Biochemist: The site on this acyl-CoA thioesterase from Motiliproteus mixes charged and greasy side chains. How does a nanobody cover the greasy ones without burying a charge that has no partner?

The target sequence is: MTFSIDHPIRWGDMDALGHLNNTLYFRLFEEARVQWLAEIGSDFTNSDQGPVIVHAACDFLYPVVYPATTRVSITVEEIGRSSFVLAHHLSTAQQPERTFAEGPCKVVWIDYRQNRSVPLPDSIRQKLERYRREQ

The starting nanobody is: EVQLVESGGGLVQAGGSLRLFCAASGFISDDSHMAWLRQAPGKRREWVALIGSFGFPQYADSVKDRFTISRDNAKNTVSLQMNSLKPEDTAIYFCARFSILRGPLWGQGTQVTVSS

In silico complex, binder last:
């Protein structure tokens, strides 16, 4: 499966060149991740453990200009014992076939009290498999 | 220790309106995402509405144009205005906080019952 969300961009999100501020691409990826986590973790109630981002990158391929509605999609590329890698892809509703930005994000599951990695809960692992990129 | 407390649930006739409130007992950072989820009898909990750091709301297709999520960071509250209610909206509604740096927080839930 692929998770996708749309987000209308505001004029105030533009930089001096009239392009979406580069730092906001990471925030758009974050918005999609948190909504995706809300869907896959809706039954997960243990507040003492959860995700932490250990690596994130973004390739800025084509500028987004106002007005636009961004479309961020998420798939799972890799699933480890305590970690997984997400692939983010940004297009717009107006140009859904054009890639404006993309990048990976590595997530580690940790025990927040002990600040150390723990195995992915089985329920989370099963849901991550649903979003694995098909080949 | 932050706690989330929901209120405003109850019984309402189809076509009616309710407003749910969620109050946080402690600091919730501006970059946290607040959400409403619901669980109908015999069904999995599902997300209903989410409002994040950009302040743009997101809605499940089943409630779009009928429900409005609002966030007041100064008062540490999130609300859900529910209009044109249908019997299928009957569920326990949960407020939640999601963050990439902390585990999720869940409220205890408030019952919404929509009679036909």
């Amino acid at each position: 499966m692929t998770f996708s969300i749309d987000h209308p961009i505001r004029w105030g999100d533009m930089d001096a060149l009239g392009h979406l501020n580069n730092t906001l691409y990471f925030r758009l990826f974050e918005e999609a991740r948190v909504q995706w986590l809300a869907e896959i973790g809706s039954d997960f109630t243990n507040s003492d453990q959860g995700p932490v981002i250990v690596h994130a990158a973004c390739d800025f391929l084509y500028p987004v200009v106002y007005p636009a509605t961004t479309r961020v999609s998420i798939t799972v590329e890799e699933i480890g014992r305590s970690s997984f890698v997400l692939a983010h892809h940004l297009s717009t509703a107006q140009q859904p076939e054009r890639t404006f930005a993309e990048g990976p994000c590595k997530v580690v599951w940790i025990d927040y009290r002990q600040n150390r990695s723990v195995p992915l809960p089985d329920s989370i692992r099963q849901k991550l498999e649903r979003y694995r990129r098909e080949q | 220790e932050v706690q989330l407390v929901e209120s405003g649930g109850g019984l309402v006739q189809a076509g009616g309106s309710l407003r749910l409130f969620c109050a946080a007992s402690g600091f919730i950072s501006d970059d946290s995402h607040m959400a409403w989820l619901r669980q109908a009898p015999g069904k999995r909990r599902e997300w209903v509405a989410l409002i994040g750091s950009f302040g743009f709301p997101q809605y499940a297709d089943s409630v779009k144009d009928r429900f409005t999520i609002s966030r007041d960071n100064a008062k540490n509250t999130v609300s859900l205005q529910m209009n044109s209610l249908k019997p299928e909206d009957t569920a326990i509604y949960f407020c939640a906080r999601f963050s990439i740096l902390r585990g999720p927080l869940w409220g205890q839930g408030t019952q919404v019952t929509v009679s036909s």

Structural biologist: We can follow that variant by variant, comparing each with the working design, the best so far. All structures and outcomes here are computed, and none comes from an assay. Residues are numbered sequentially along each chain, without an antibody scheme.

Biochemist: What does F54S/R102F/P104H do to the starting nanobody?

Structural biologist: It ranks lower. One change lies in CDR2 and two in CDR3, but neither this variant nor the start settles reliably on the target, so contacts cannot explain the result.

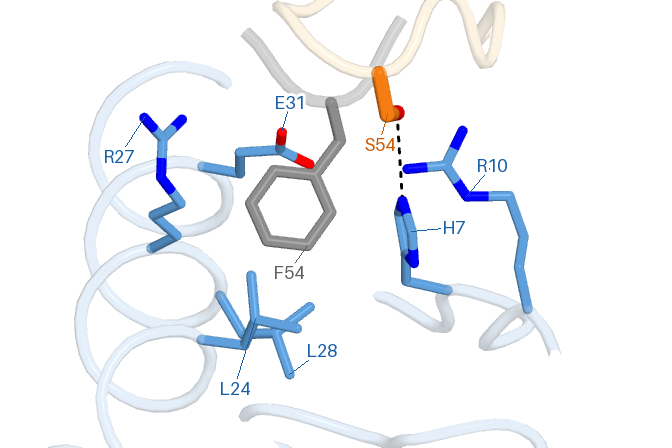
F54S near target His7, Arg27, Leu28 and Glu31, with the old side chain gray, the new one orange and target residues blue. Only one of the repeated predictions is pictured each time, with dashes for its possible hydrogen bonds; the text goes by what most predictions agree on, which may be fewer bonds.

Biochemist: And F56S, in CDR2?

Structural biologist: Predicted binding is weaker. An aromatic ring gives way to a small polar group, though with the placement still uncertain I cannot point to a lost contact.

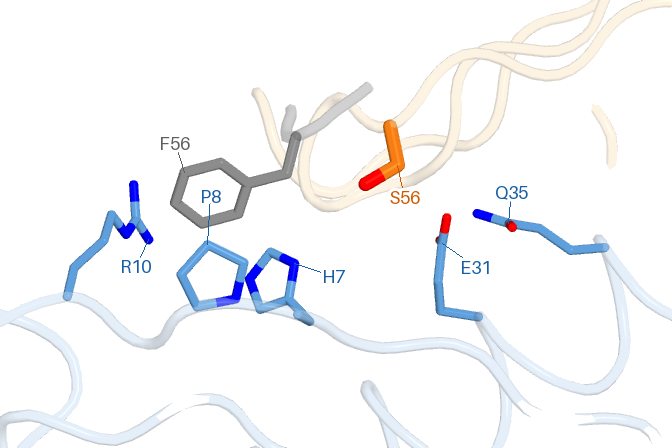
F56S with target His7, Arg10, Glu31 and Gln35.

Biochemist: What about R102S, in CDR3?

Structural biologist: It is predicted to impair binding. The loop loses a positive charge, but again there is no dependable pose to interpret.

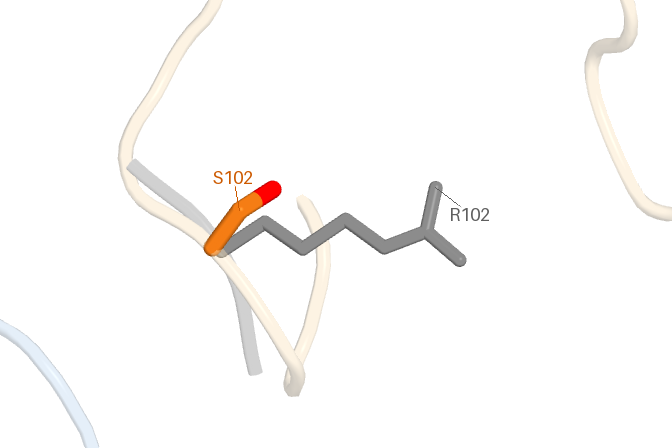
R102S, with the old binder laid onto the new pose and no target residue near enough to draw.

Biochemist: How does the neighboring L101Y fare?

Structural biologist: It ranks higher and becomes the working design. The nanobody now has a credible placement, with its Tyr101 just grazing target Pro51 and Tyr112. Such light contact does little to explain the gain.

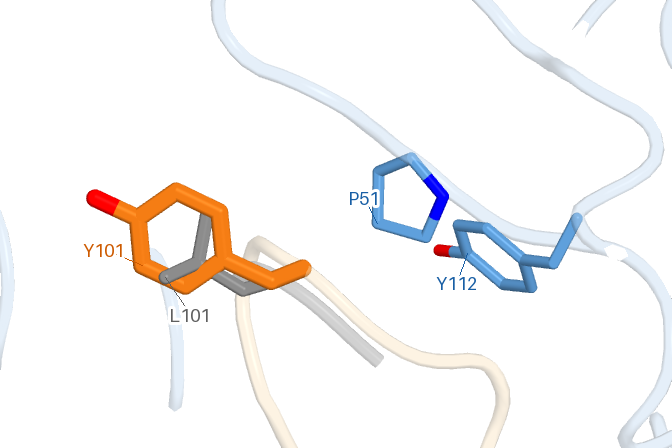
L101Y beside target Pro51 and Tyr112.

Biochemist: What happens with G52T, in CDR2?

Structural biologist: Predicted binding is stronger, and the change stays. Binder Gly52 hardly reached target Glu31, whereas threonine packs against it and forms a hydrogen bond, plausibly giving the carboxylate a partner as it is covered. The pose also shifts: binder His33 moves its hydrogen bond from target Glu31 to Glu30, and the backbone of binder Asp30 bonds to target Arg27. The benefit may be spread across that rearrangement.

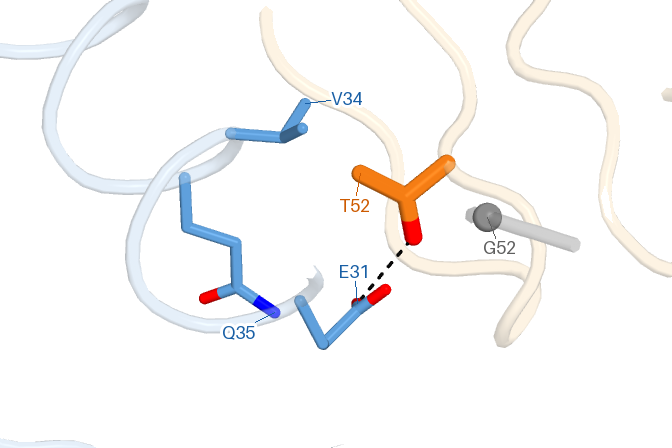
G52T with target Glu31, Val34 and Gln35.

Biochemist: And F54R/F56Q/I100Y together?

Structural biologist: That ranks far lower, and the pose becomes unreliable. Binder Phe54 had rested on target His7, Arg27, Leu28 and Glu31, binder Phe56 on target Gln35, and binder Ile100 on target Ile53. Three hydrophobic side chains are replaced at once, so none can take the blame alone.

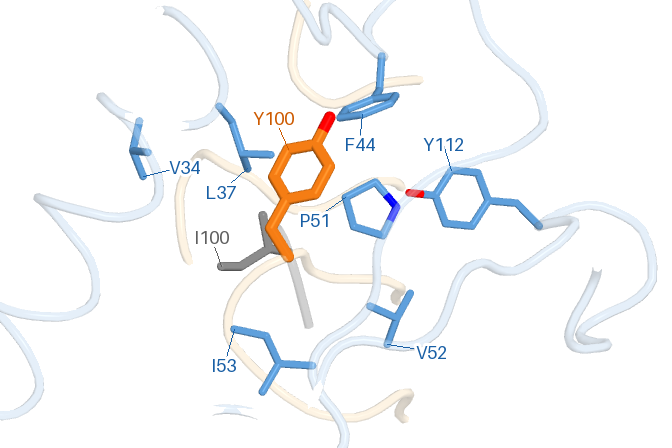
I100Y among target Val34, Leu37, Phe44 and Ile53.

Biochemist: What does F54L do by itself?

Structural biologist: Predicted binding is much weaker. Leucine keeps contact with target Arg27 and Glu31, and its backbone bonds to the latter, but it lets go of His7 and Leu28. The broad phenyl ring probably spans this patch better.

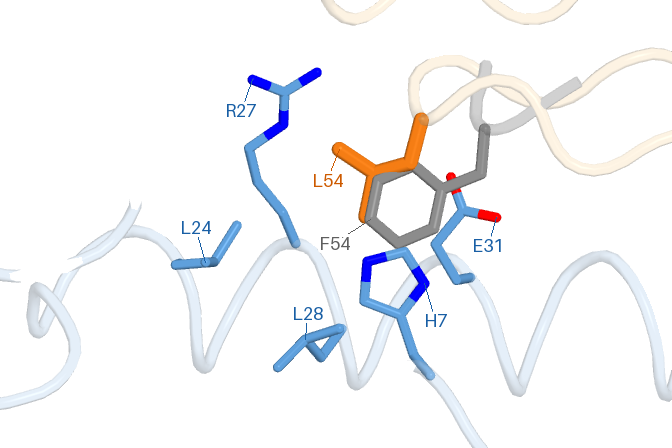
F54L with target His7, Leu24, Arg27, Leu28 and Glu31.

Biochemist: How about I100L, in CDR3?

Structural biologist: It is predicted to improve binding and joins the working design. Both isomers pack on target Ile53 and make a backbone-to-backbone hydrogen bond with that strand residue. Leucine also reaches Glu30, Arg33, Val34 and Leu37 on the target's helix. Branching one carbon farther from the backbone seems to put its bulk where it can touch both helix and strand.

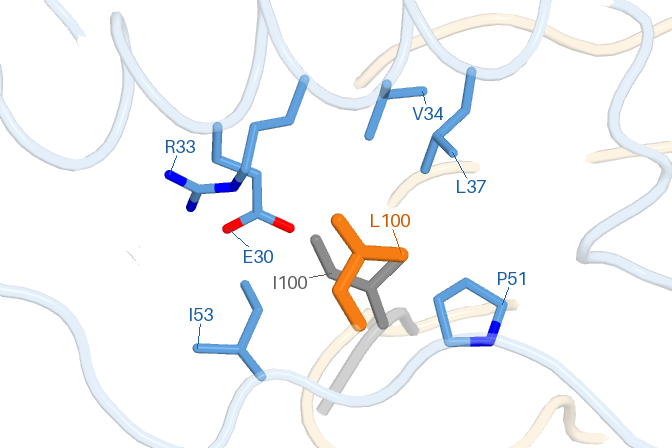
I100L with target Glu30, Arg33, Val34, Leu37 and Ile53.

Biochemist: And F54L on this new background?

Structural biologist: It ranks lower, though less severely than before. This time leucine holds target His7, Arg27, Leu28 and Glu31, but misses Leu24, which the ring now reaches. Reduced coverage is again a reasonable reading, and Phe54 remains in the binder.

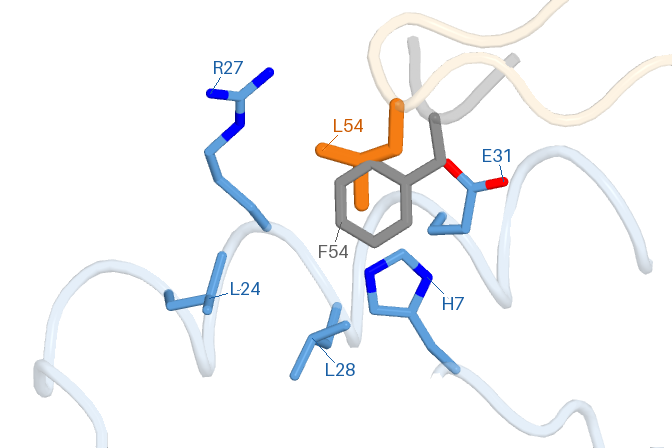
F54L beside target His7, Leu24, Arg27, Leu28 and Glu31.

Biochemist: What comes of H33M/F56N/G103F?

Structural biologist: Predicted binding is weaker. In CDR1, Met33 still packs on target Val34 but lacks the histidine's hydrogen bond to target Glu30. Binder Asn56 trades packing on target Gln35 for a bond to Glu31. Binder Phe103 lies against target Val52, Ile110, Tyr112 and Asn115, where glycine only brushed Tyr112. Meanwhile binder Phe98 and Leu100 slip off target Val34. The new contacts apparently fail to repay these losses, though the changes cannot be separated.

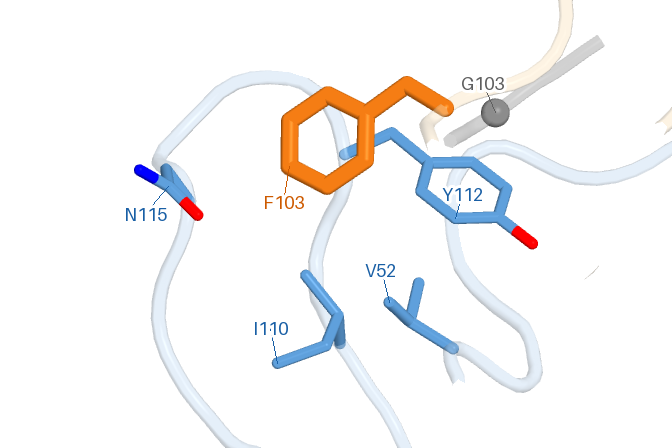
G103F with target Val52, Ile110, Tyr112 and Asn115.

Biochemist: What about Q58R, in CDR2?

Structural biologist: The ranking is essentially unchanged, so it is not kept. Glutamine skimmed target Val34, Gln35 and Ala38, while arginine packs on Ala38 and forms a salt bridge with Glu39. Such a pair may earn little more than it costs to strip water from the charges and fix a flexible side chain.

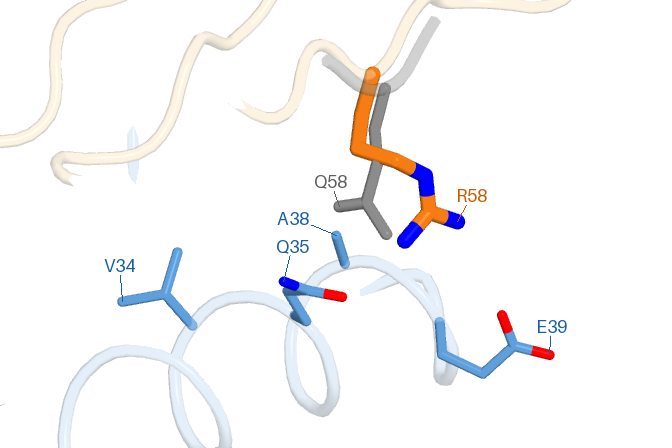
Q58R with target Val34, Gln35, Ala38 and Glu39.

Biochemist: And the combination M34G/F54L/Q58R?

Structural biologist: It ranks higher, and all three changes carry forward. Binder Arg58 again pairs with target Glu39, while binder Leu54 keeps only target His7 and Glu31 from the ring's patch. Neither methionine nor glycine at binder position 34, in CDR1, makes steady contact. Elsewhere, binder Leu100 gains target Phe44, and framework Arg45 bonds to target Asn46. Removing the methionine might let the loops settle differently and offset the smaller leucine, but no variant tests M34G alone.

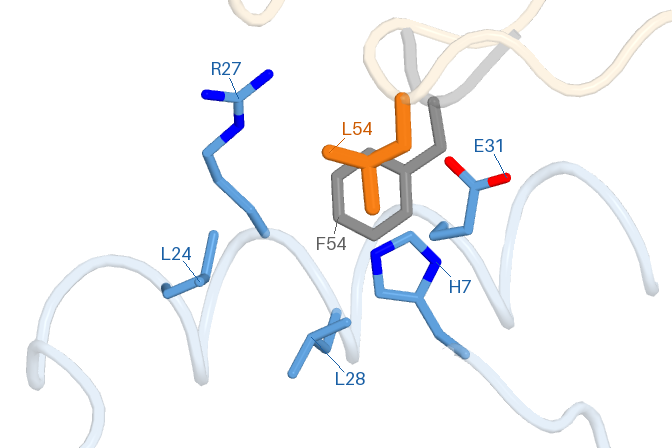
F54L, within the triple change, near target His7, Leu24, Arg27, Leu28 and Glu31.

Biochemist: What does the reversal Y101L do?

Structural biologist: Predicted binding is about the same, and the tyrosine stays. By now it packs on target Glu30 and Ile53 and hydrogen-bonds to Arg33, while leucine retains only Ile53. Its earlier advantage seems to depend on context, perhaps fading once other residues hold the pose.

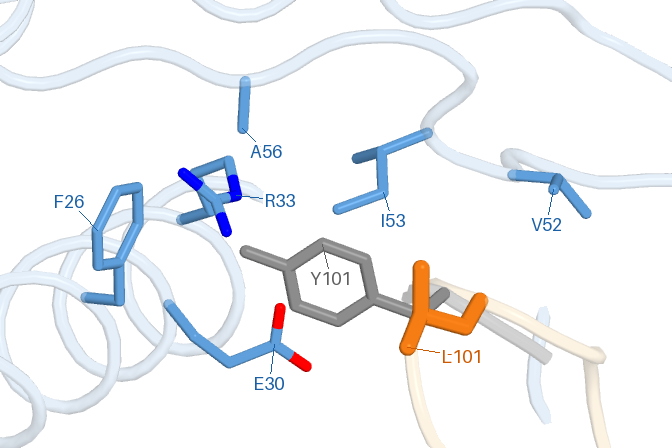
Y101L with target Glu30, Arg33 and Ile53.

Biochemist: How does D31T/F56G/P57G turn out?

Structural biologist: It is predicted to improve binding and becomes the working design. Binder Thr31 touches target Arg27 more lightly than aspartate did. Binder Gly56 gives up the ring's packing on target Gln35, but its backbone bonds to Glu31; position 57 makes no steady contact either way. Binder Leu54 regains target Arg27 and binder Leu50 meets target Val34, although binder Tyr101 loses its bond to target Arg33. The glycines may let CDR2 lie closer to the helix, but the credit belongs to the set.

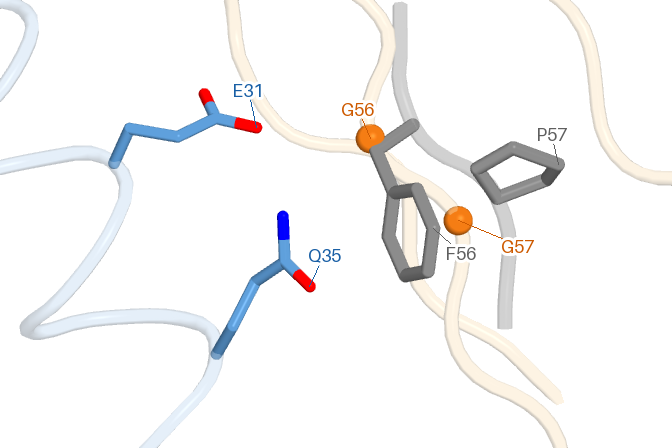
F56G and P57G beside target Glu31 and Gln35.

Biochemist: And L100H?

Structural biologist: Predicted binding is far weaker. Histidine preserves the backbone bond and packing with target Ile53, but loses the leucine's contacts with Arg33, Val34, Leu37 and Phe44. A flat, polar ring probably fits this largely greasy spot poorly, and the backbone bond evidently cannot compensate.

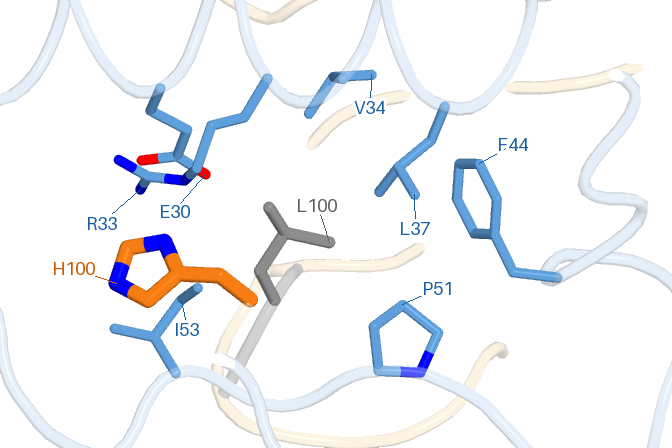
L100H with target Arg33, Val34, Leu37, Phe44 and Ile53.

Biochemist: What about T52Y/F98S/Y101F?

Structural biologist: It ranks much lower. Binder Tyr52 covers target Glu31, Val34 and Gln35 as threonine did, but without the hydrogen bond to Glu31. In CDR3, Ser98 keeps target Phe44 but loses the ring's packing on Val34 and Thr45, and Phe101 only grazes target Val52 and Ile53. Binder His33 also releases target Glu30. I suspect both the unpartnered acids and the lost packing, without being able to divide the blame.

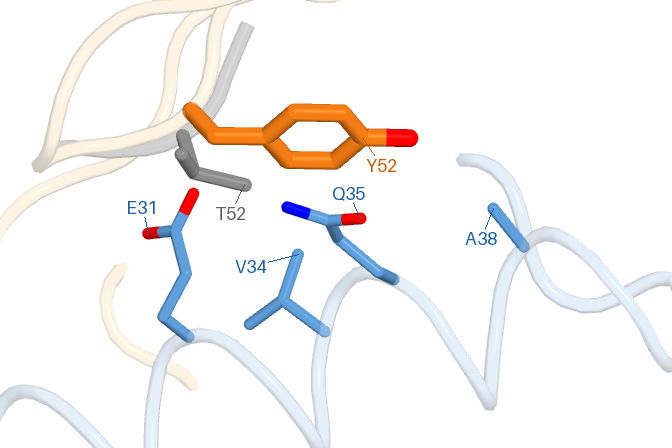
T52Y with target Glu31, Val34, Gln35 and Ala38.

Biochemist: And R102G?

Structural biologist: It leaves the ranking about level and is not adopted. Arginine and glycine alike only brush target Val52 and Tyr112, so the side chain seems to add little in this pose. That leaves the earlier setback with serine unexplained.

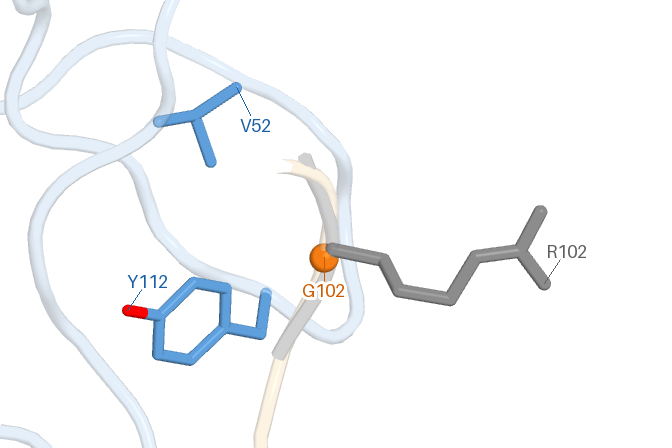
R102G near target Val52 and Tyr112.

Biochemist: Which design comes out best overall?

Structural biologist: The one carrying D31T/M34G/G52T/F54L/F56G/P57G/Q58R/I100L/L101Y. It ranks far higher than the start and has a confidently predicted interface, though whether it really binds is unknown.

Its sequence is: EVQLVESGGGLVQAGGSLRLFCAASGFISDTSHGAWLRQAPGKRREWVALITSLGGGRYADSVKDRFTISRDNAKNTVSLQMNSLKPEDTAIYFCARFSLYRGPLWGQGTQVTVSS

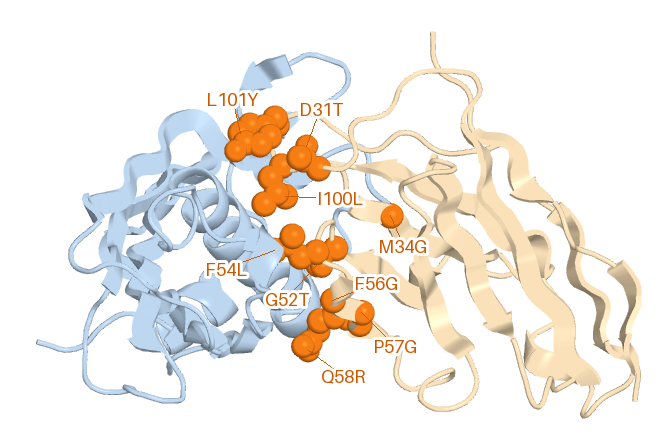
The whole final complex, with the target pale blue, the binder pale orange and side chains that differ from the start as orange spheres.

Biochemist: So what does this target want from a binder?

Structural biologist: The predictions favor hydrophobic packing around target Val34, Leu37, Phe44 and Ile53, with hydrogen-bond partners for the neighboring acids. Leucine is the best-supported choice at binder position 100, filling that spot while its backbone pairs with target Ile53, and binder Phe98 packs alongside. A small hydroxyl-bearing residue, binder Thr52, suits target Glu31, and binder His33 partners target Glu30.

Binder position 54 appears to need a hydrophobic side chain over target His7, Arg27 and Leu28. Phenylalanine wins the direct comparisons, and leucine succeeds only alongside other changes, as do the glycines at 34, 56 and 57. The binder's framework Arg45 and Trp106 extend the interface onto the target loop around Asn46, though neither is varied.

The predictions argue against histidine at binder position 100, and more tentatively against combinations that remove the partners of the target's acids or the ring at binder position 98. They also discourage counting on a contact just because it looks good: the salt bridge from binder Arg58 brings no clear gain alone, and positions 101 and 102 tolerate smaller residues once the rest of the interface is in place.